Engineer: We have a 92-residue minibinder against a DUF3368 domain-containing protein from Acidobacteriota.

Target sequence: MKVVIADASCLILLTNLDQLDTLEKLYGEVWITGTVSAEYGLALPSFITIHDPTESSSLTKLLTTLDAGEASSIALALENQGCRIIIDEKKGRRIALTLGLDLTGTLGVLAEAAKLGFIKIDAALVDRLKTLGFRLSDELREEFLSGS

Starting design: QPLPLNPLYFPLYINFTAALAAAGIPYDEEGGILVEAFVRYLSGEAEPEEERAYDEAIRRFWSLSEEEREEVIASLDIEALERAFREYVESQ

How does it sit?

Analyst: Every structure and binding outcome here is computed, with nothing measured. Three binder helices meet the target. On helix 1, Leu8 and Tyr9 reach the target's Ser58 to Thr65 stretch, Leu12 lies against its Ile95, Thr98 and Leu99, and Asn15 hydrogen-bonds to its Thr98 backbone. Tyr41 and Leu42 on helix 2, with Glu51 on helix 3, surround target Arg94. Further along helix 3, Asp55, Ile58 and Arg59 cover target Leu97, and Trp62 meets the end of that target helix. This design is our first reference, the running best against which each round is compared.

Engineer: What happens with methionine in place of Ile58 and arginine in place of Trp62, both on helix 3?

Analyst: The design ranks far worse, with no reliable placement on the target. In the reference, Ile58 touches target Leu97, while Trp62 covers Leu99 and Gly100 and hydrogen-bonds to the Thr98 backbone. A flexible, charged arginine probably replaces that broad ring poorly, but the two edits cannot be separated.

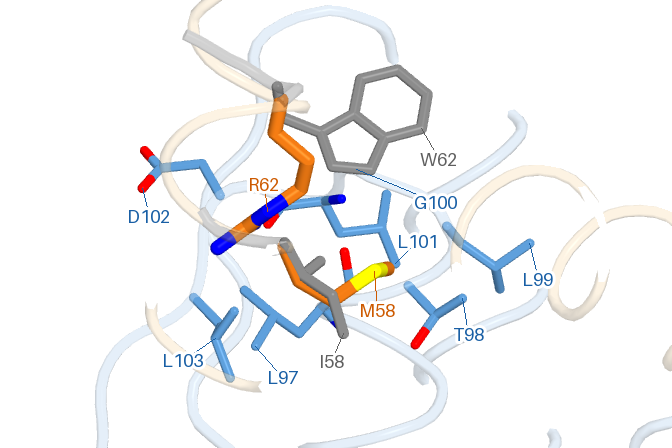
Arg62 and Met58 laid onto the reference pose near target Leu97 to Leu103, with old side chains gray, new ones orange and target residues blue. In every panel, a dashed line is a polar contact in that particular model; only those that persist from model to model count as bonds in the text.

Engineer: And phenylalanine in place of Leu8, with glycine in place of Leu42?

Analyst: That pair comes out far behind in the prediction. Phe8 keeps leucine's contacts with target Ser58 and Lys61 and adds Leu62, which binder Tyr9 loses. Gly42 only grazes Arg94, where leucine packed. Glycine can also loosen a helix, though either edit could be responsible.

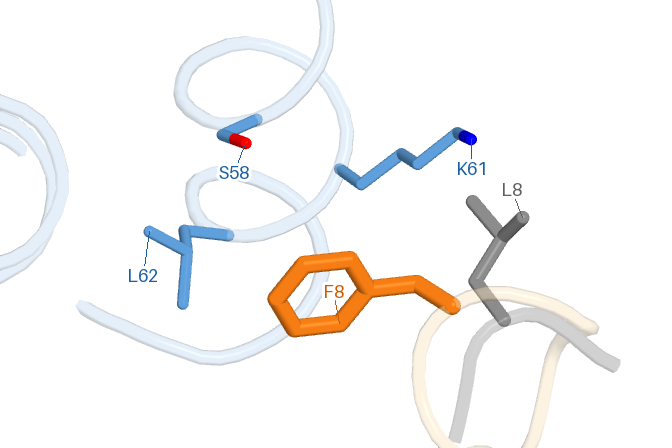
Phenylalanine in place of Leu8, beside target Ser58, Lys61 and Leu62.

Engineer: What about tryptophan in place of Leu12, on helix 1?

Analyst: By the model, it is far less likely to bind, and no dependable pose emerges. Leucine fits against target Ile95, Thr98 and Leu99. Tryptophan is also hydrophobic, so the likely problem is its bulk.

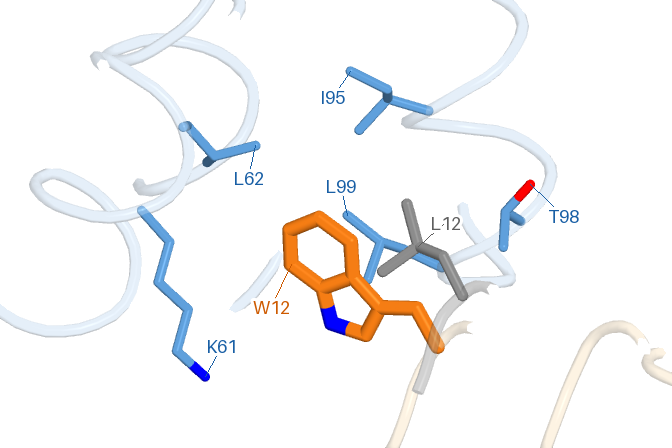
Tryptophan in place of Leu12, among target Lys61, Leu62, Ile95, Thr98 and Leu99.

Engineer: Suppose we have isoleucine in place of Leu12 and aspartate in place of Ile58?

Analyst: It ranks far worse, and its position is uncertain. Isoleucine branches nearer the backbone than leucine, which may spoil the fit, while aspartate puts a charge where Ile58 met the target's nonpolar Leu97. Neither is isolated here.

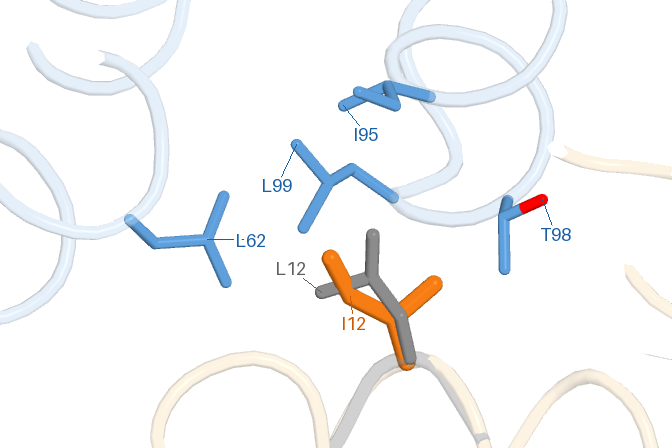
Isoleucine in place of Leu12, overlaid on the reference pose near target Leu62, Ile95, Thr98 and Leu99.

Engineer: How does aspartate in place of Glu51 fare?

Analyst: The ranking is about the same, so the reference stays. The shorter acid stops packing against target Arg94 but keeps the salt bridge, suggesting that reach is not critical here.

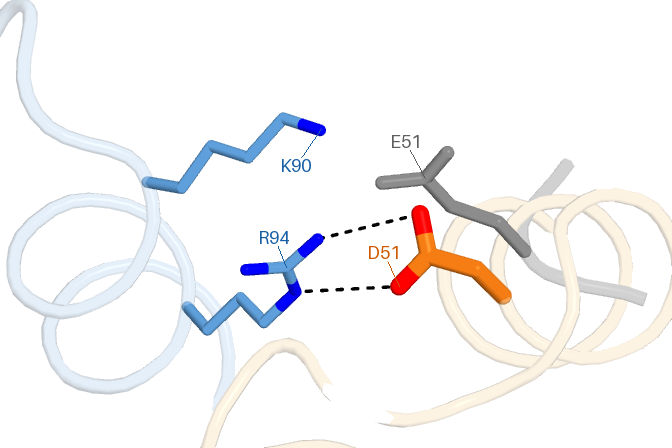
Aspartate in place of Glu51, with target Lys90 and Arg94.

Engineer: Next, isoleucine in place of Leu42 and glutamate in place of Asp55?

Analyst: This comes out ahead in the prediction and becomes the reference. Position 42 trades packing against target Arg94 for a backbone hydrogen bond to it, and Glu55 touches Leu97 as aspartate did. Glutamate generally suits helices better, which may help, but the gain belongs to the pair.

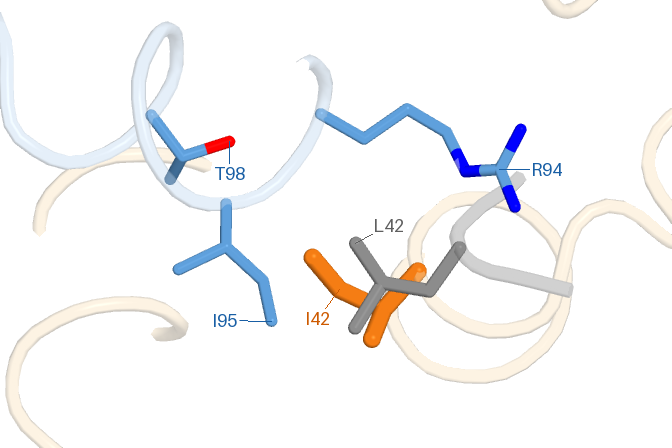
Isoleucine in place of Leu42, near target Arg94, Ile95 and Thr98.

Engineer: What about valine in place of Tyr9, arginine in place of Ile42, isoleucine in place of Arg59 and threonine in place of Trp62?

Analyst: Together they rank far worse, and the model cannot settle on a pose. The aromatic rings that met target Leu62 and Leu99 are gone, and Arg42 would bring positive charge toward target Arg94. Any of these could outweigh whatever Ile59 does beside Leu97.

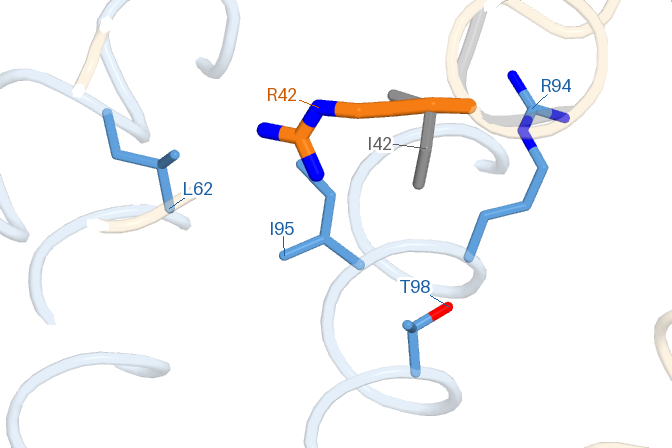
Arginine in place of Ile42, superimposed on the reference pose near target Leu62, Arg94, Ile95 and Thr98.

Engineer: And arginine in place of Leu12, with isoleucine in place of Phe16?

Analyst: Binding is far less likely, by the model, with no trustworthy pose. Arginine would push a long, charged side chain into the target's largely nonpolar Ile95, Thr98 and Leu99 patch. Phe16 only brushes Thr98, though replacing it could disturb the binder's own packing.

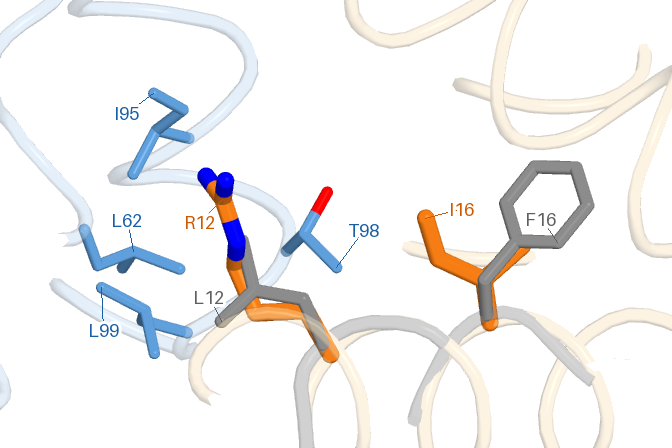
Arg12 and Ile16 laid onto the reference pose, with target Leu62, Ile95, Thr98 and Leu99.

Engineer: What does asparagine in place of Ser43, on helix 2, do?

Analyst: It ranks better and is carried forward. Serine scarcely touched target Arg94, and asparagine only skims Arg94 and Lys91. Elsewhere, binder Asn6 gains hydrogen bonds to target Thr64 and Thr65, and Pro7 takes over from Leu8 against Lys61. The benefit may be indirect, through a shift in how helix 1 sits.

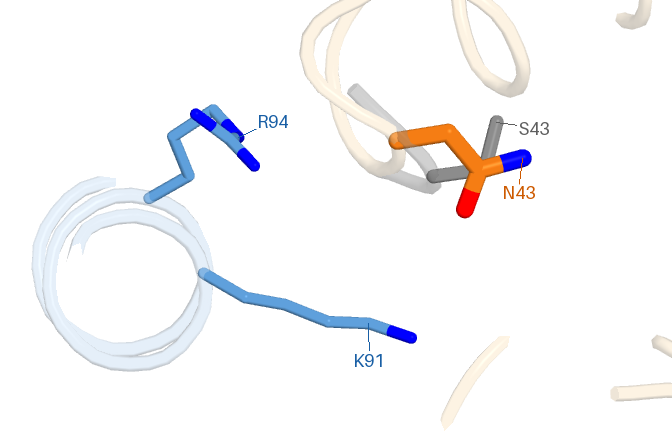
Asparagine in place of Ser43, near target Lys91 and Arg94.

Engineer: How about phenylalanine in place of Tyr9?

Analyst: The prediction puts it behind. The ring still rests on target Thr65, but without the hydroxyl it loses the hydrogen bond Tyr9 makes to Lys91 in this reference. Binder Asn6 also loses its bond to Thr65. The hydroxyl seems to help hold this edge.

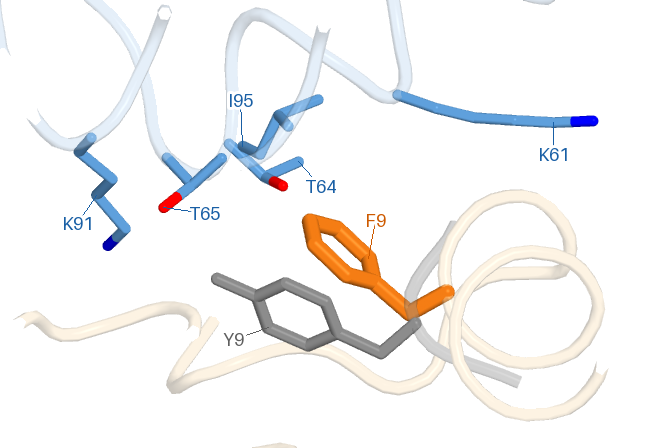
Phenylalanine in place of Tyr9, with target Lys61, Thr64, Thr65, Lys91 and Ile95.

Engineer: Now alanine in place of Pro2, glutamine in place of Pro11, lysine in place of Arg60 and glutamine in place of Glu70?

Analyst: This set is more likely to bind, by the model, and becomes the reference. None of these positions steadily touches the target, before or after. Binder Asn6 even loses its bonds to target Thr64 and Thr65, and Tyr9 its bond to Lys91, so contacts don't explain the gain. Removing a proline from helix 1 might steady it, but that edit is not isolated.

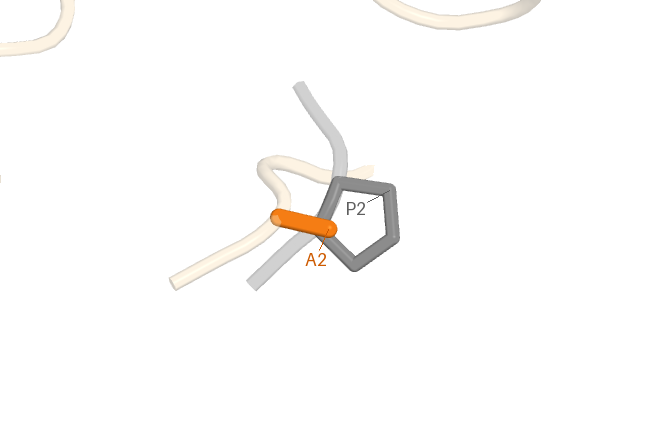
Alanine in place of Pro2, with no target residue close enough to draw.

Engineer: What of phenylalanine in place of Gln1, histidine in place of Leu12, aspartate in place of Asn15 and lysine in place of Tyr41?

Analyst: They fall far behind in the prediction, without a credible pose. Histidine makes position 12 more polar, Asp15 lacks the amide that could donate a hydrogen bond to the target's Thr98 backbone, and Lys41 would face the like-charged Arg94. Gln1 hardly touched the target. The blame cannot be divided.

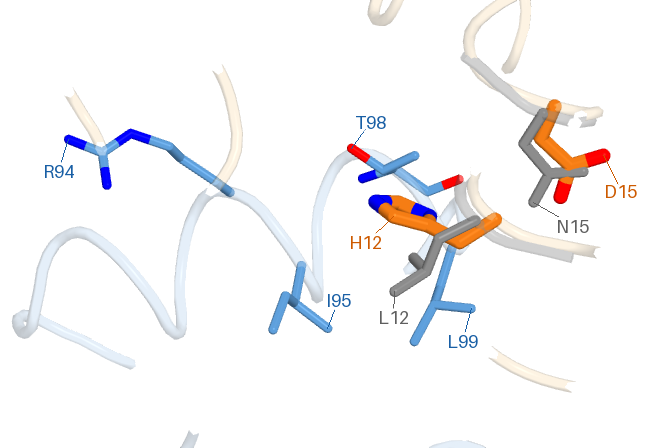
His12 and Asp15 overlaid on the reference pose, near target Arg94, Ile95, Thr98 and Leu99.

Engineer: And isoleucine in place of Leu3, in the opening loop?

Analyst: It ranks about level. Neither side chain holds a steady target contact, and although binder Ile42 gains packing against target Arg94, the reference is unchanged.

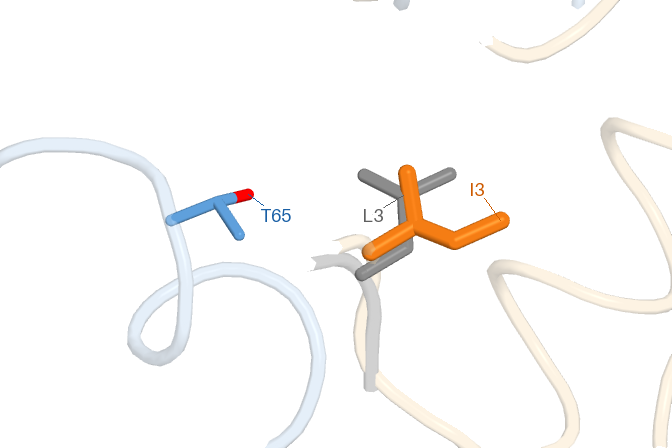
Isoleucine in place of Leu3, with target Thr65.

Engineer: What about glutamine in place of Glu55?

Analyst: The prediction hardly moves, and Glu55 stays. Both side chains lie against target Leu97, so the negative charge appears dispensable.

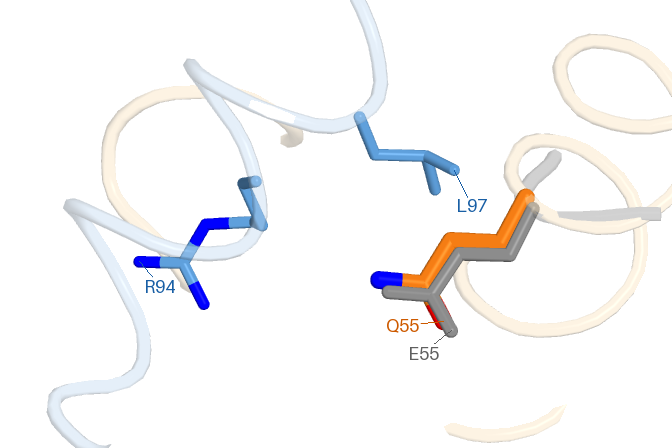
Glutamine in place of Glu55, beside target Arg94 and Leu97.

Engineer: Then phenylalanine in place of both Asn15 and Tyr41?

Analyst: That is about as likely to bind, by the model, and is not kept. Phe15 exchanges the hydrogen bond to the target's Thr98 backbone for packing on Leu99, perhaps an even trade. Phe41 keeps both the packing and the backbone hydrogen bond with Arg94, neither of which needs a hydroxyl.

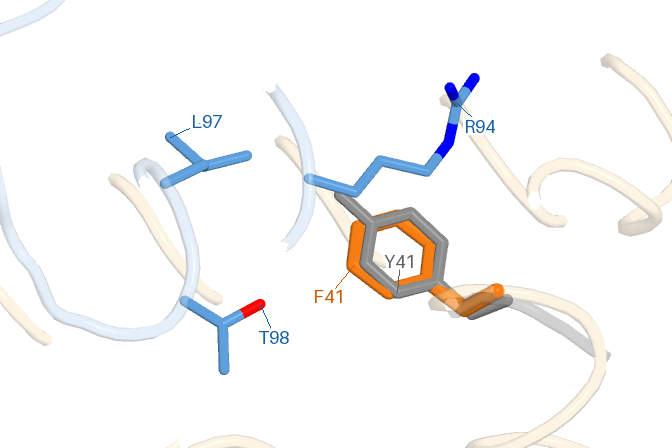
Phenylalanine in place of Tyr41, near target Arg94, Leu97 and Thr98.

Engineer: And phenylalanine in place of both Tyr9 and Tyr41?

Analyst: This one ranks worse. Phe41 again preserves the contacts with target Arg94, while Phe9 loses the hydroxyl's hydrogen bond, which in this reference goes to Thr65. Since Phe9 also fell behind on its own, it is the likelier cause.

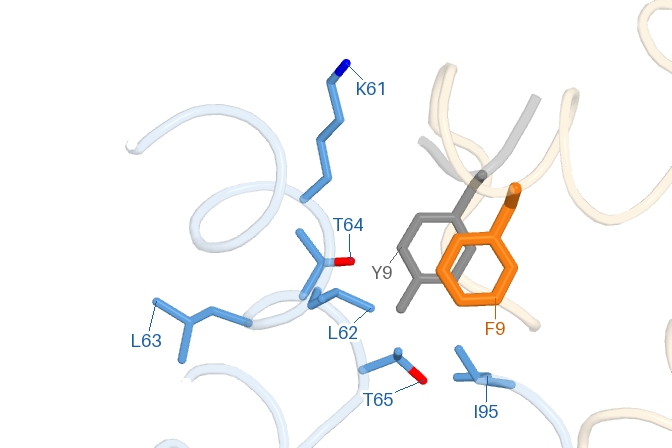
Phenylalanine in place of Tyr9, with target Lys61 to Thr65 and Ile95.

Engineer: How does alanine in place of Leu12 do, with phenylalanine in place of Tyr41?

Analyst: It comes out behind in the prediction. Alanine touches target Thr98 and Leu99 but no longer reaches Ile95, and new contacts from binder Leu8, Asn15 and Ile42 do not make up the difference. Phe41 keeps its contacts, so an underfilled space at position 12 is the probable cost.

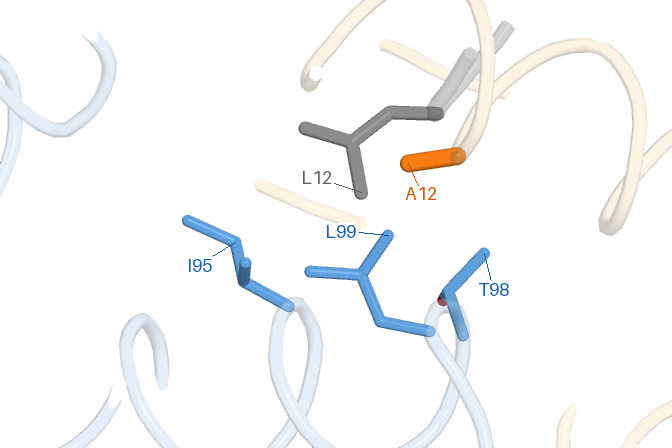
Alanine in place of Leu12, facing target Ile95, Thr98 and Leu99.

Engineer: What about methionine in place of Ala2 and serine in place of Leu12?

Analyst: The design ranks worse. Serine hydrogen-bonds to target Thr98 but gives up leucine's packing, while Met2 has no steady target contact. That suggests a polar bond is a poor substitute for nonpolar fit here.

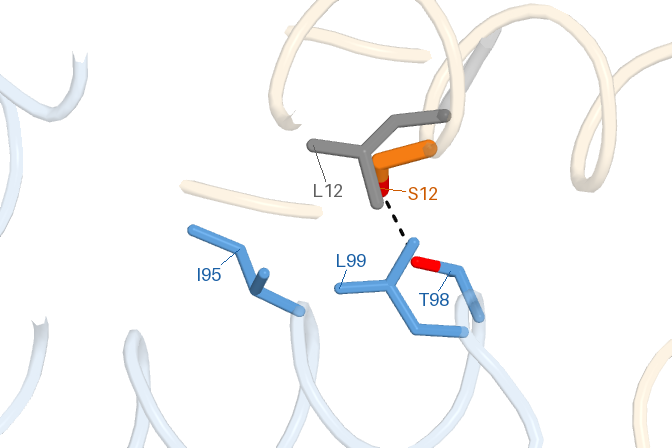
Serine in place of Leu12, facing target Ile95, Thr98 and Leu99.

Engineer: Which design is best overall?

Analyst: The reference carrying Ala2, Gln11, Ile42, Asn43, Glu55, Lys60 and Gln70. It ranks far better than the start, and its predicted interface is confident.

Final design: QALPLNPLYFQLYINFTAALAAAGIPYDEEGGILVEAFVRYINGEAEPEEERAYEEAIRKFWSLSEEERQEVIASLDIEALERAFREYVESQ

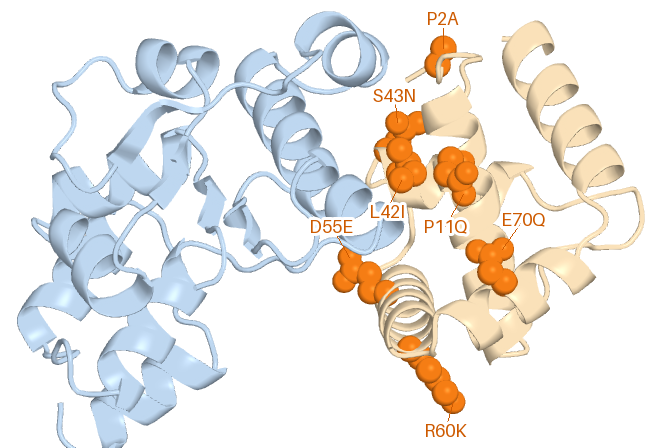
The final complex, with the target pale blue, the binder pale orange and side chains that differ from the start as orange spheres.

Engineer: So what does this target want from a binder?

Analyst: The predictions favor leucine at binder position 12, against target Ile95, Thr98 and Leu99. Every variant replacing it ranks lower, though only tryptophan appears alone. They also favor Tyr9, with its hydroxyl near target Thr65.

Around target Arg94, they support an aromatic ring at 41 and an acid of either length at 51, with Ile42 and Asn43 nearby. Binder Ile58 against target Leu97, and Trp62 over Leu99 and Gly100, look worth keeping, although their replacements always come with other edits. Position 55 accepts glutamate or glutamine, and 15 appears to allow a hydrogen bond or nonpolar packing.

The predictions argue against bulky, small or polar side chains at 12 and against removing Tyr9's hydroxyl. More tentatively, they discourage glycine at 42, charge at 58 or 62, and positive residues facing target Arg94.